Student: The target is a type II toxin-antitoxin system RelE/ParE family toxin from Pseudomonadota: MKDLDRLYEFGVEQFGLKQADRYFDGLIARFEIIARNPWLAPAVEHLLSGLRRSVYFSHSIYYLSDASGIQIIRILGREDVTQALR

The starting nanobody, numbered sequentially along its chain, is: QVQLQESGGGLVQAGGSLRLSCAASGTTLRFYYVGWYRQAPGKEREFVATILPTGTTNYADSVKGRFTISRDNAKNTVYLQMNSLKPEDTAVYYCAVGSVYNLGPGLRYDYWGQGTQVTVSS

Co-folded model of the target and the binder:
């Protein structure tokens, strides 16, 4: 799944390289926070068993976790979530 | 397809320096953490250094102060600057990359290079 590539290219196009890099460094730092405490974000079990959702500004990070760590499933903007999850 | 190519290895006298490069093709390293590992003959592969997309670095105790990992996203390349080399640094050095999509207590690597030989003579 290539959500990061899609979102990054869009961000560079709309806001320029410097601002996109700053935003995406913060987004990746949120992944690290999630990996340390994967149970703090709310579960969204009705979408998929074990799935959790962490919000970073205008994006939602959907992930699964186990003893090995986390796996990012999707990263969606608010409007994308409505369409992707119907 | 993702490929990693290490370069910069060779023979060097103790106290010398080498700079290893790990160039990636088939993907951008922008969203990968990158690690350097080494393996001497008859020994298990050991951790040397990592760098995250955010720039955060970590080093094995045996190389702290002597080795520096860095990345150049524009060139899609990660470097390992090795100073004050010792005979015990002799090994095949591998770069490895892991997607930030899979994070945990131990780093998991999706792709590995073929390795570059570093030999440090006394």
């Amino acid at each position: 799944m290539k959500d990061l590539d899609r979102l990054y290219e869009f961000g560079v196009e709309q806001f320029g390289l410097k601002q996109a890099d700053r935003y995406f460094d913060g987004l990746i730092a949120r992944f690290e926070i999630i990996a340390r405490n994967p149970w703090l974000a709310p579960a969204v079990e009705h979408l998929l068993s074990g799935l959790r959702r962490s919000v970073y500004f205008s994006h939602s990070i959907y992930y699964l976790s186990d003893a090995s760590g986390i796996q990012i499933i999707r990263i969606l903007g608010r409007e994308d979530v409505t369409q992707a999850l119907r | 397809q993702v490929q990693l190519q290490e370069s910069g290895g060779g023979l060097v006298q103790a106290g010398g320096s080498l700079r290893l490069s790990c160039a990636a093709s088939g993907t951008t390293l922008r969203f990968y953490y990158v690690g350097w590992y080494r393996q001497a003959p008859g020994k298990e592969r050991e951790f040397v250094a990592t760098i995250l997309p955010t720039g955060t670095t970590n080093y094995a105790d045996s190389v702290k102060g002597r080795f520096t990992i860095s990345r150049d996203n524009a060139k899609n390349t990660v470097y390992l600057q090795m100073n004050s080399l010792k005979p015990e640094d002799t090994a095949v050095y591998y770069c490895a990359v892991g997607s930030v999509y899979n994070l945990g207590p131990g780093l998991r690597y999706d792709y590995w290079g073929q390795g570059t030989q570093v030999t440090v003579s006394s």

Tutor: Every structure and effect described here comes from prediction rather than measurement.

Student: What do Thr56Ser, Tyr101Ser and Pro105Arg do to the nanobody in the first round?

Tutor: In CDR3, Tyr101 lies against target Leu4 and pairs backbones with Ile72, while Pro105 grazes the target's Ala67–Gly69 loop. Thr56 in CDR2 has no lasting contact. Predicted affinity decreases. No reliable complex emerges, so the cause is unclear.

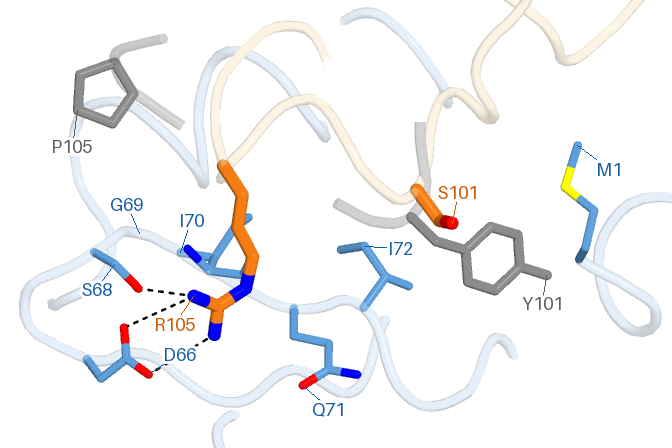
Tyr101Ser and Pro105Arg near target Ser68 and Ile72, with old side chains gray, new ones orange and target residues blue. Each close-up shows one of several predicted models, with close polar atoms joined by dashes; the text follows the consensus of the predictions, so the two can differ.

Student: What about Phe31Thr, Tyr101Trp and Asn102Ser?

Tutor: The binder's Phe31, in CDR1, nestles among target Leu4, Tyr8, Phe24 and Ile28. Tyr101 covers Leu4 and Ile72, and Asn102 brushes Ile70 and Gln71. The calculation disfavors the set and cannot place it confidently. Threonine may be too small for that hydrophobic patch.

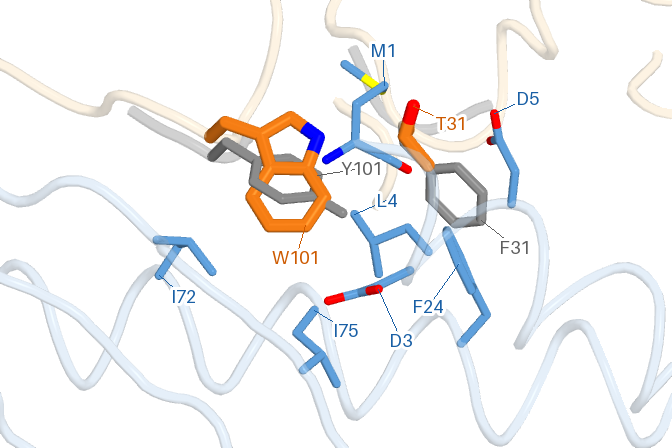
Tyr101Trp and Phe31Thr with target Leu4, Phe24 and Ile72.

Student: And Arg30Lys, Phe31Met and Thr54Ile?

Tutor: Arg30 rests on target Tyr8 and forms salt bridges with Asp21 and Asp25. The binder's Phe31 and Thr54 both touch target Ile28. The variant is predicted to bind more weakly, with an uncertain placement. Preserving charge and hydrophobicity may not suffice when shapes change.

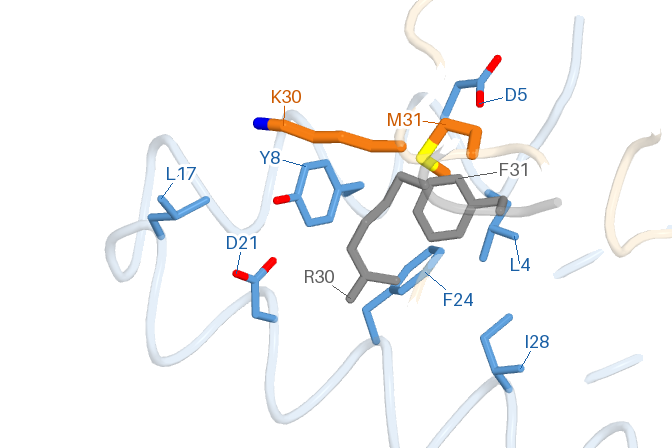
Phe31Met and Arg30Lys with target Tyr8, Asp21 and Phe24.

Student: How do Tyr101Leu, Gly104Leu and Pro105Arg fare?

Tutor: Tyr101 hydrogen-bonds to the backbone of target Asp3 and Leu4, while Gly104 and Pro105 skim Ser68 and Gly69. The combination is predicted to be harmful. Without a dependable structure, I cannot say why.

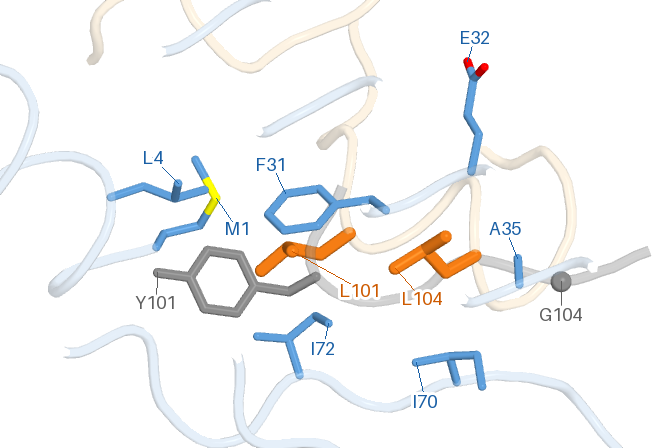
Tyr101Leu and Gly104Leu with target Leu4, Ile70 and Ile72.

Student: What happens with Leu103Tyr, Gly104Arg and Pro105Leu?

Tutor: Leu103 meets target Phe31 and Glu32 and pairs backbones with Ile70. The other two hardly reach the target's loop. Predicted affinity increases greatly, and this becomes the best design so far.

Tyr103 adds contact with target Ala35 and Ile70. Arg104 forms a salt bridge with Asp66 and hydrogen-bonds to Ser68 and the Ile70 backbone. Leu105 lies against Ala35 and Arg36 and, having the amide hydrogen that proline lacks, pairs backbones with Ser68. Together they probably fasten CDR3 to both helix and loop.

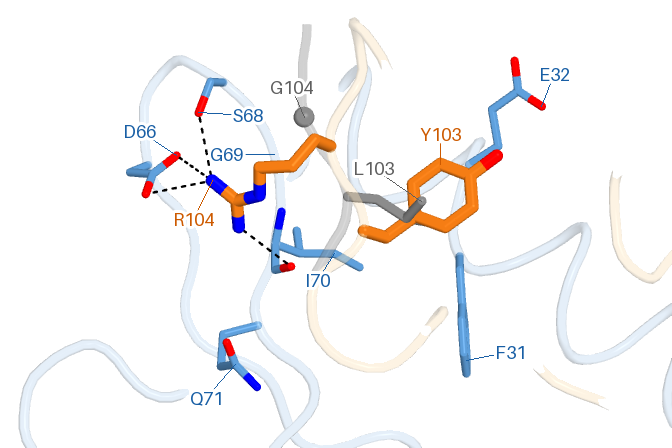
Leu103Tyr and Gly104Arg with target Phe31, Asp66 and Ile70.

Student: From there, what do Thr28His and Arg30Tyr do?

Tutor: Thr28 just reaches target Asp5, and Arg30 bridges Asp21 and Asp25. The pair is predicted to be very damaging, leaving no trustworthy complex. A neutral tyrosine cannot replace those salt bridges, which may be the reason.

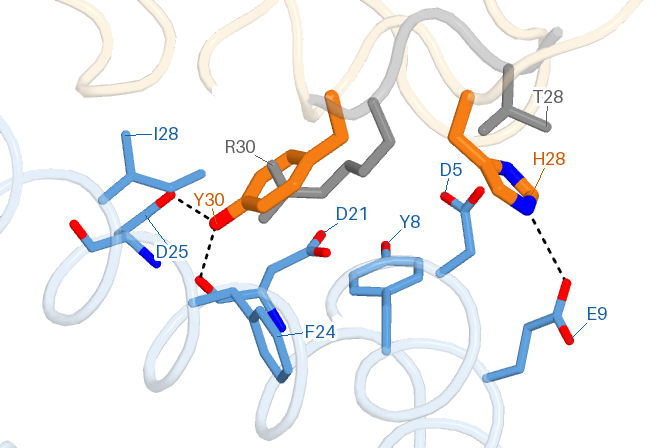
Arg30Tyr and Thr28His with target Asp5, Asp21 and Asp25.

Student: And Ser99His with Tyr101Ser?

Tutor: Ser99 has no stable contact, while Tyr101 touches target Lys2, Leu4 and Ile72. The calculation favors this pair, so both carry forward. His99 and Ser101 each contact target Met1, and Ser101 keeps the backbone bonds to Gln71 and Ile72. Those bonds may matter more than the ring. Tyr101Ser also appeared in the first round, so its partners or background evidently count.

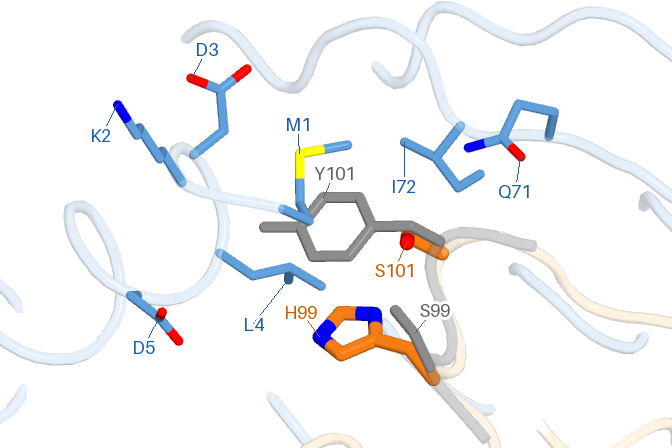
Tyr101Ser and Ser99His with target Met1, Leu4 and Ile72.

Student: What about Pro53Arg, Tyr103Lys and Leu105Tyr?

Tutor: Pro53 touches target Ile28, Tyr103 lies on Glu32 and Ala35, and Leu105 on Ala35, Arg36 and Ser68. Predicted affinity decreases sharply, and the placement is unreliable. Charged side chains may suit these packing sites poorly.

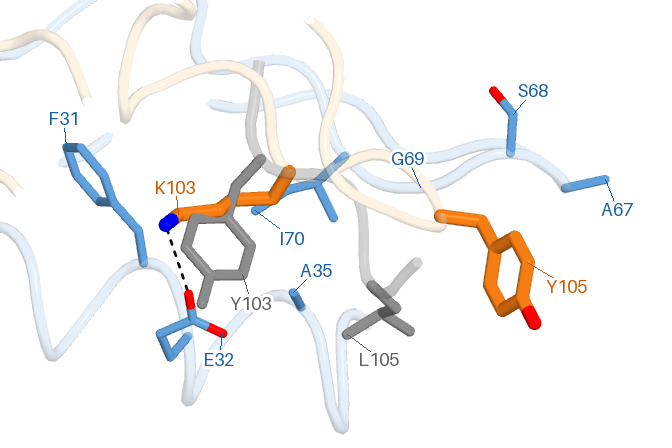
Tyr103Lys and Leu105Tyr with target Glu32, Ala35 and Ser68.

Student: Suppose Arg30Lys and Phe31Met come with Ser101His?

Tutor: Arg30 holds the target's two aspartates, the binder's Phe31 fills the hydrophobic patch, and Ser101 follows target Gln71 and Ile72. This variant is predicted to bind much more weakly. Lys30 keeps the salt bridges but loses a hydrogen bond to the Asp21 backbone. Met31 misses Ile28, and His101 gains a bond to Met1 but drops the one to Gln71. Several small losses may add up.

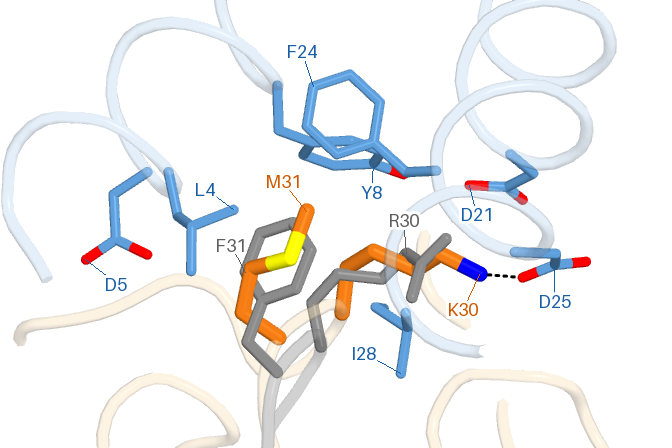
Arg30Lys and Phe31Met with target Asp21, Asp25 and Ile28.

Student: How about Gly106Val, Arg108Lys and Tyr109Phe?

Tutor: Of these CDR3 residues, only Arg108 reaches the target, grazing Ser68. The set is predicted to be helpful and joins the best design so far. None of the new residues makes a lasting contact, so the interface does not explain the gain.

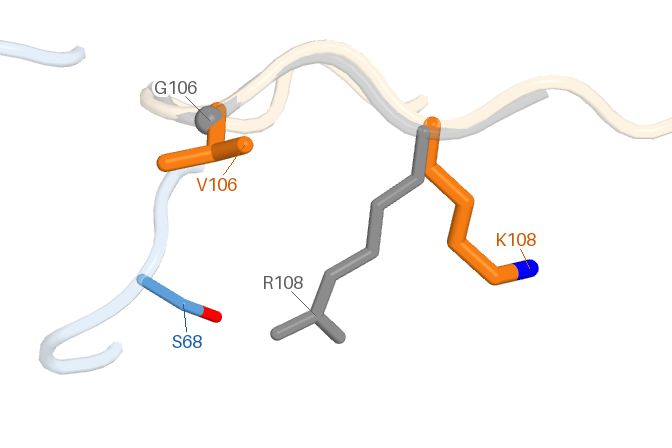
Arg108Lys and Gly106Val with target Ser68.

Student: What do Ser101Met and Arg104Met do?

Tutor: Ser101 touches target Met1 and Ile72, while Arg104 bonds to Asp66, Ser68 and Ile70. The calculation strongly disfavors them. Met101 reaches further, to Leu4 and Ile75, but loses the Gln71 bond, and Met104 merely rests on Ser68. The added packing apparently cannot make up for the lost polar bonds.

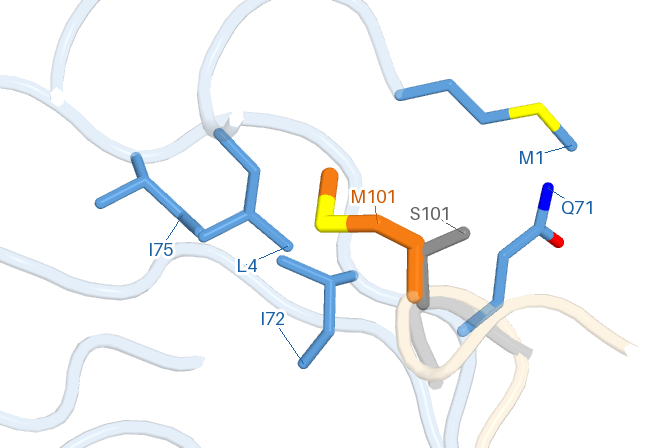
Ser101Met with target Leu4, Ile72 and Ile75.

Student: And Arg30Ser, Ser101Leu and Tyr103Ser?

Tutor: Arg30 pairs with target Asp21 and Asp25, Ser101 with the Ile72 backbone, and Tyr103 covers target Phe31, Glu32, Ala35 and Ile70. These substitutions are predicted to be very harmful, with no convincing complex. The short serines probably give up both salt bridges and packing.

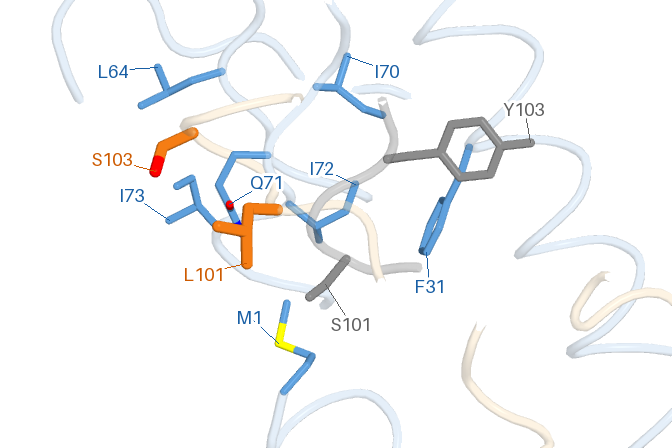
Ser101Leu and Tyr103Ser, overlaid on the earlier design's pose, with target Phe31, Ile70 and Ile72.

Student: What about Arg30Gln, Phe31Gln and Ser101Pro?

Tutor: The CDR1 pair grips the target's aspartates and hydrophobic patch, and Ser101 bonds to Gln71 and Ile72. Predicted affinity decreases steeply, and the binding mode is uncertain. Glutamine offers neither charge nor a ring, and proline may disrupt the backbone pairing.

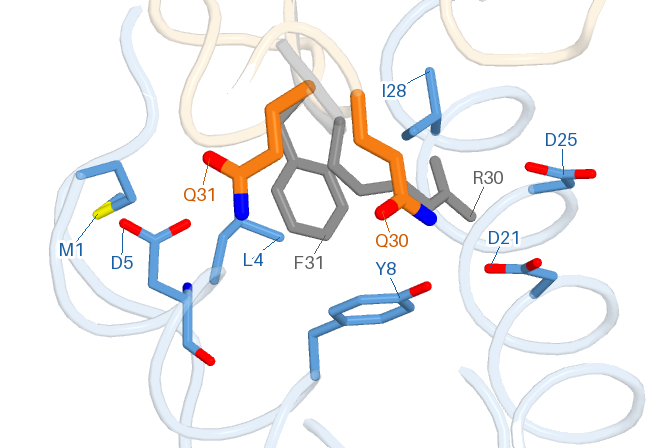
Arg30Gln and Phe31Gln, overlaid on the earlier design's pose, with target Tyr8, Asp21 and Ile28.

Student: How do Arg104Tyr and Leu105Tyr fare?

Tutor: Arg104 has its salt bridge to target Asp66, and Leu105 meets Ala35, Arg36 and Ser68. The pair is predicted to bind far more weakly. Tyr104 only brushes Ser68 and Gly69, while Tyr105 keeps Ala35 and Ser68 but leaves Arg36. Losing the arginine's bonds likely contributes.

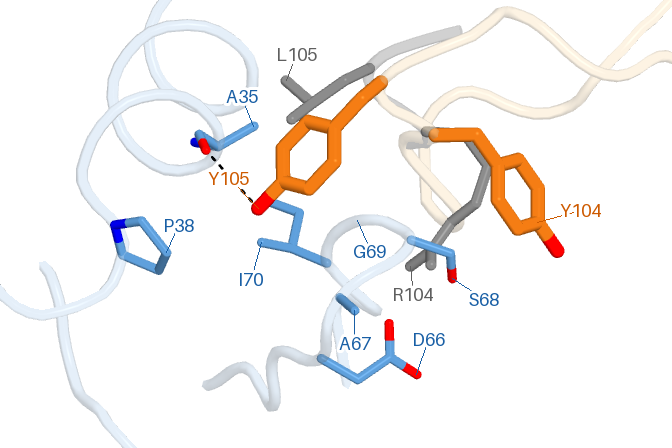
Leu105Tyr and Arg104Tyr with target Ala35, Asp66 and Ser68.

Student: And Arg30Trp, Val100Leu and Ser101Met?

Tutor: Arg30 contacts target Tyr8, Asp21 and Asp25, Val100 touches target Ile28 and Phe31, and Ser101 lies by Met1 and Ile72. The calculation heavily disfavors this set. Trp30 makes no lasting contact, Leu100 keeps only Ile28, and Met101 trades Met1 for Leu4 and Ile75. The missing salt bridges are a plausible cause.

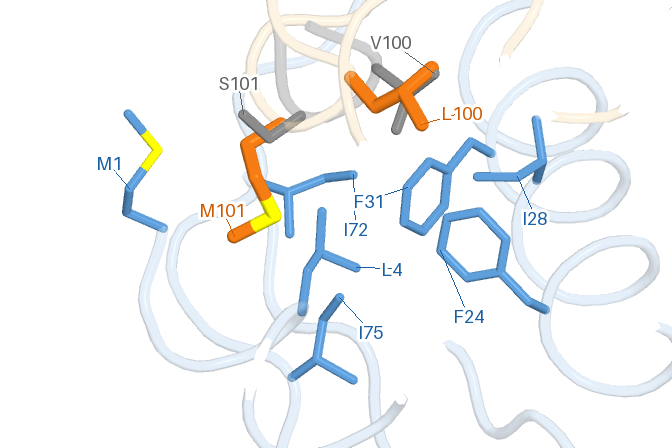
Ser101Met and Val100Leu with target Leu4, Ile28 and Ile75.

Student: What happens with Thr28Arg, Tyr103Thr and Leu105Pro?

Tutor: Thr28 now has no regular contact, while Tyr103 and Leu105 share target Ala35. The substitutions are predicted to be highly damaging. Arg28 only grazes target Tyr8 and Glu9. Thr103 loses Glu32 and Ala35, and Pro105 loses Ala35, Arg36 and the Ser68 backbone pairing, which probably loosens CDR3.

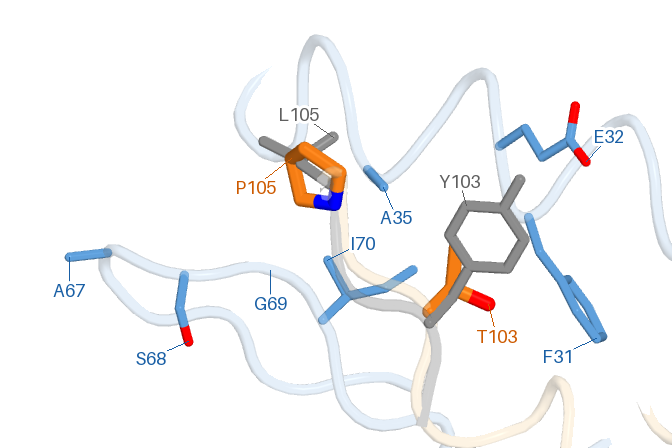
Tyr103Thr and Leu105Pro with target Glu32, Ala35 and Ser68.

Student: What about Asn102Tyr and Leu105Ile?

Tutor: Asn102 leans on target Gln71, and Leu105 spans Ala35, Arg36 and Ser68. Predicted affinity decreases. Tyr102 still meets Gln71, but Ile105 keeps only Ser68. Isoleucine branches nearer the backbone, which may keep it from reaching the helix.

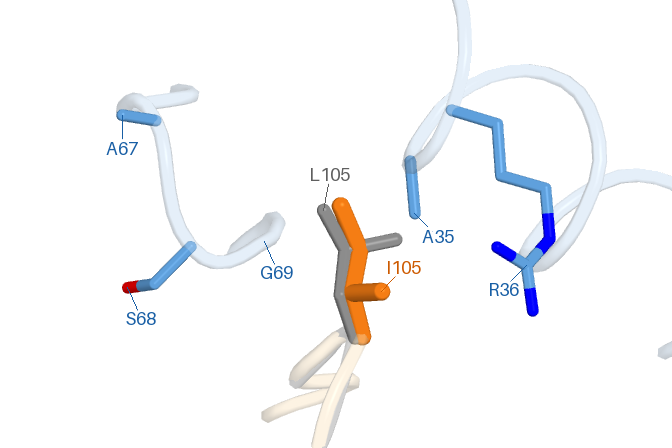
Leu105Ile with target Ala35, Arg36 and Ser68.

Student: And Tyr103Leu, Arg104Gly and Leu105Pro, which restore the starting residues?

Tutor: The current three contact target Ala35, Asp66 and Ser68, among others. Reverting is predicted to be harmful. Leu103 still pairs with the Ile70 backbone, but the Ala35 packing, Asp66 salt bridge and Ser68 backbone pairing vanish. That supports their joint value without singling one out.

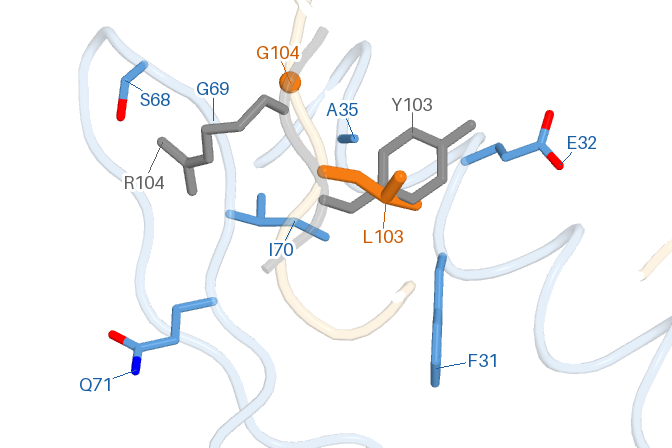
Tyr103Leu and Arg104Gly with target Ala35, Ser68 and Ile70.

Student: What do Phe31Leu, Pro53Leu and Ser101Glu do?

Tutor: The binder's Phe31 and Pro53 share target Ile28, and Ser101 sits by Met1 and Ile72. The variant is predicted to bind much more weakly and has no reliable placement. Leucine may fill the ring's space poorly, and glutamate would bring charge into hydrophobic surroundings.

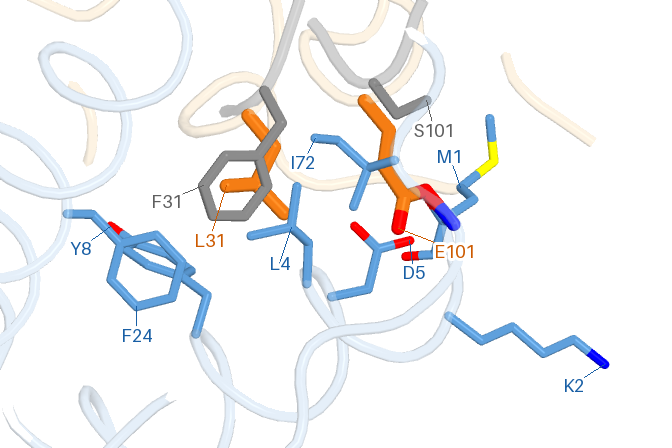
Ser101Glu and Phe31Leu with target Leu4, Phe24 and Ile72.

Student: Which design is best overall?

Tutor: The one from round ten, with a confidently modelled interface and far higher predicted affinity than the start: QVQLQESGGGLVQAGGSLRLSCAASGTTLRFYYVGWYRQAPGKEREFVATILPTGTTNYADSVKGRFTISRDNAKNTVYLQMNSLKPEDTAVYYCAVGHVSNYRLVLKFDYWGQGTQVTVSS

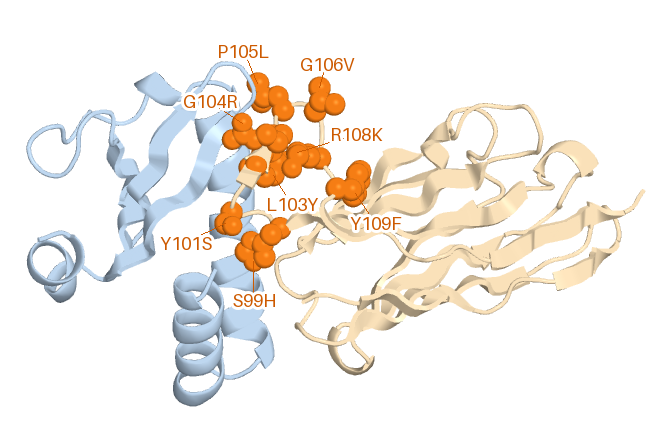
The final complex, with the target pale blue, the binder pale orange and side chains that differ from the start as orange spheres.

Student: So what does this target want from a binder?

Tutor: In CDR1, the predictions favor arginine at 30 for target Asp21 and Asp25, and phenylalanine at 31 for the patch of Leu4, Tyr8, Phe24 and Ile28. The binder's compact Pro53, Thr54 and Val100 also surround Ile28.

In CDR3, they favor backbone pairing from positions 101, 103 and 105 to target Ile72, Ile70 and Ser68. The preferred side chains are a small serine at 101 alongside histidine at 99 by target Met1, tyrosine at 103 and leucine at 105 against the helix around Ala35, and arginine at 104 for Asp66.

They disfavor removing either arginine's charge, replacing the rings at 31 or 103, and putting proline where the backbone pairs. Since substitutions always came in groups, each individual preference remains an inference.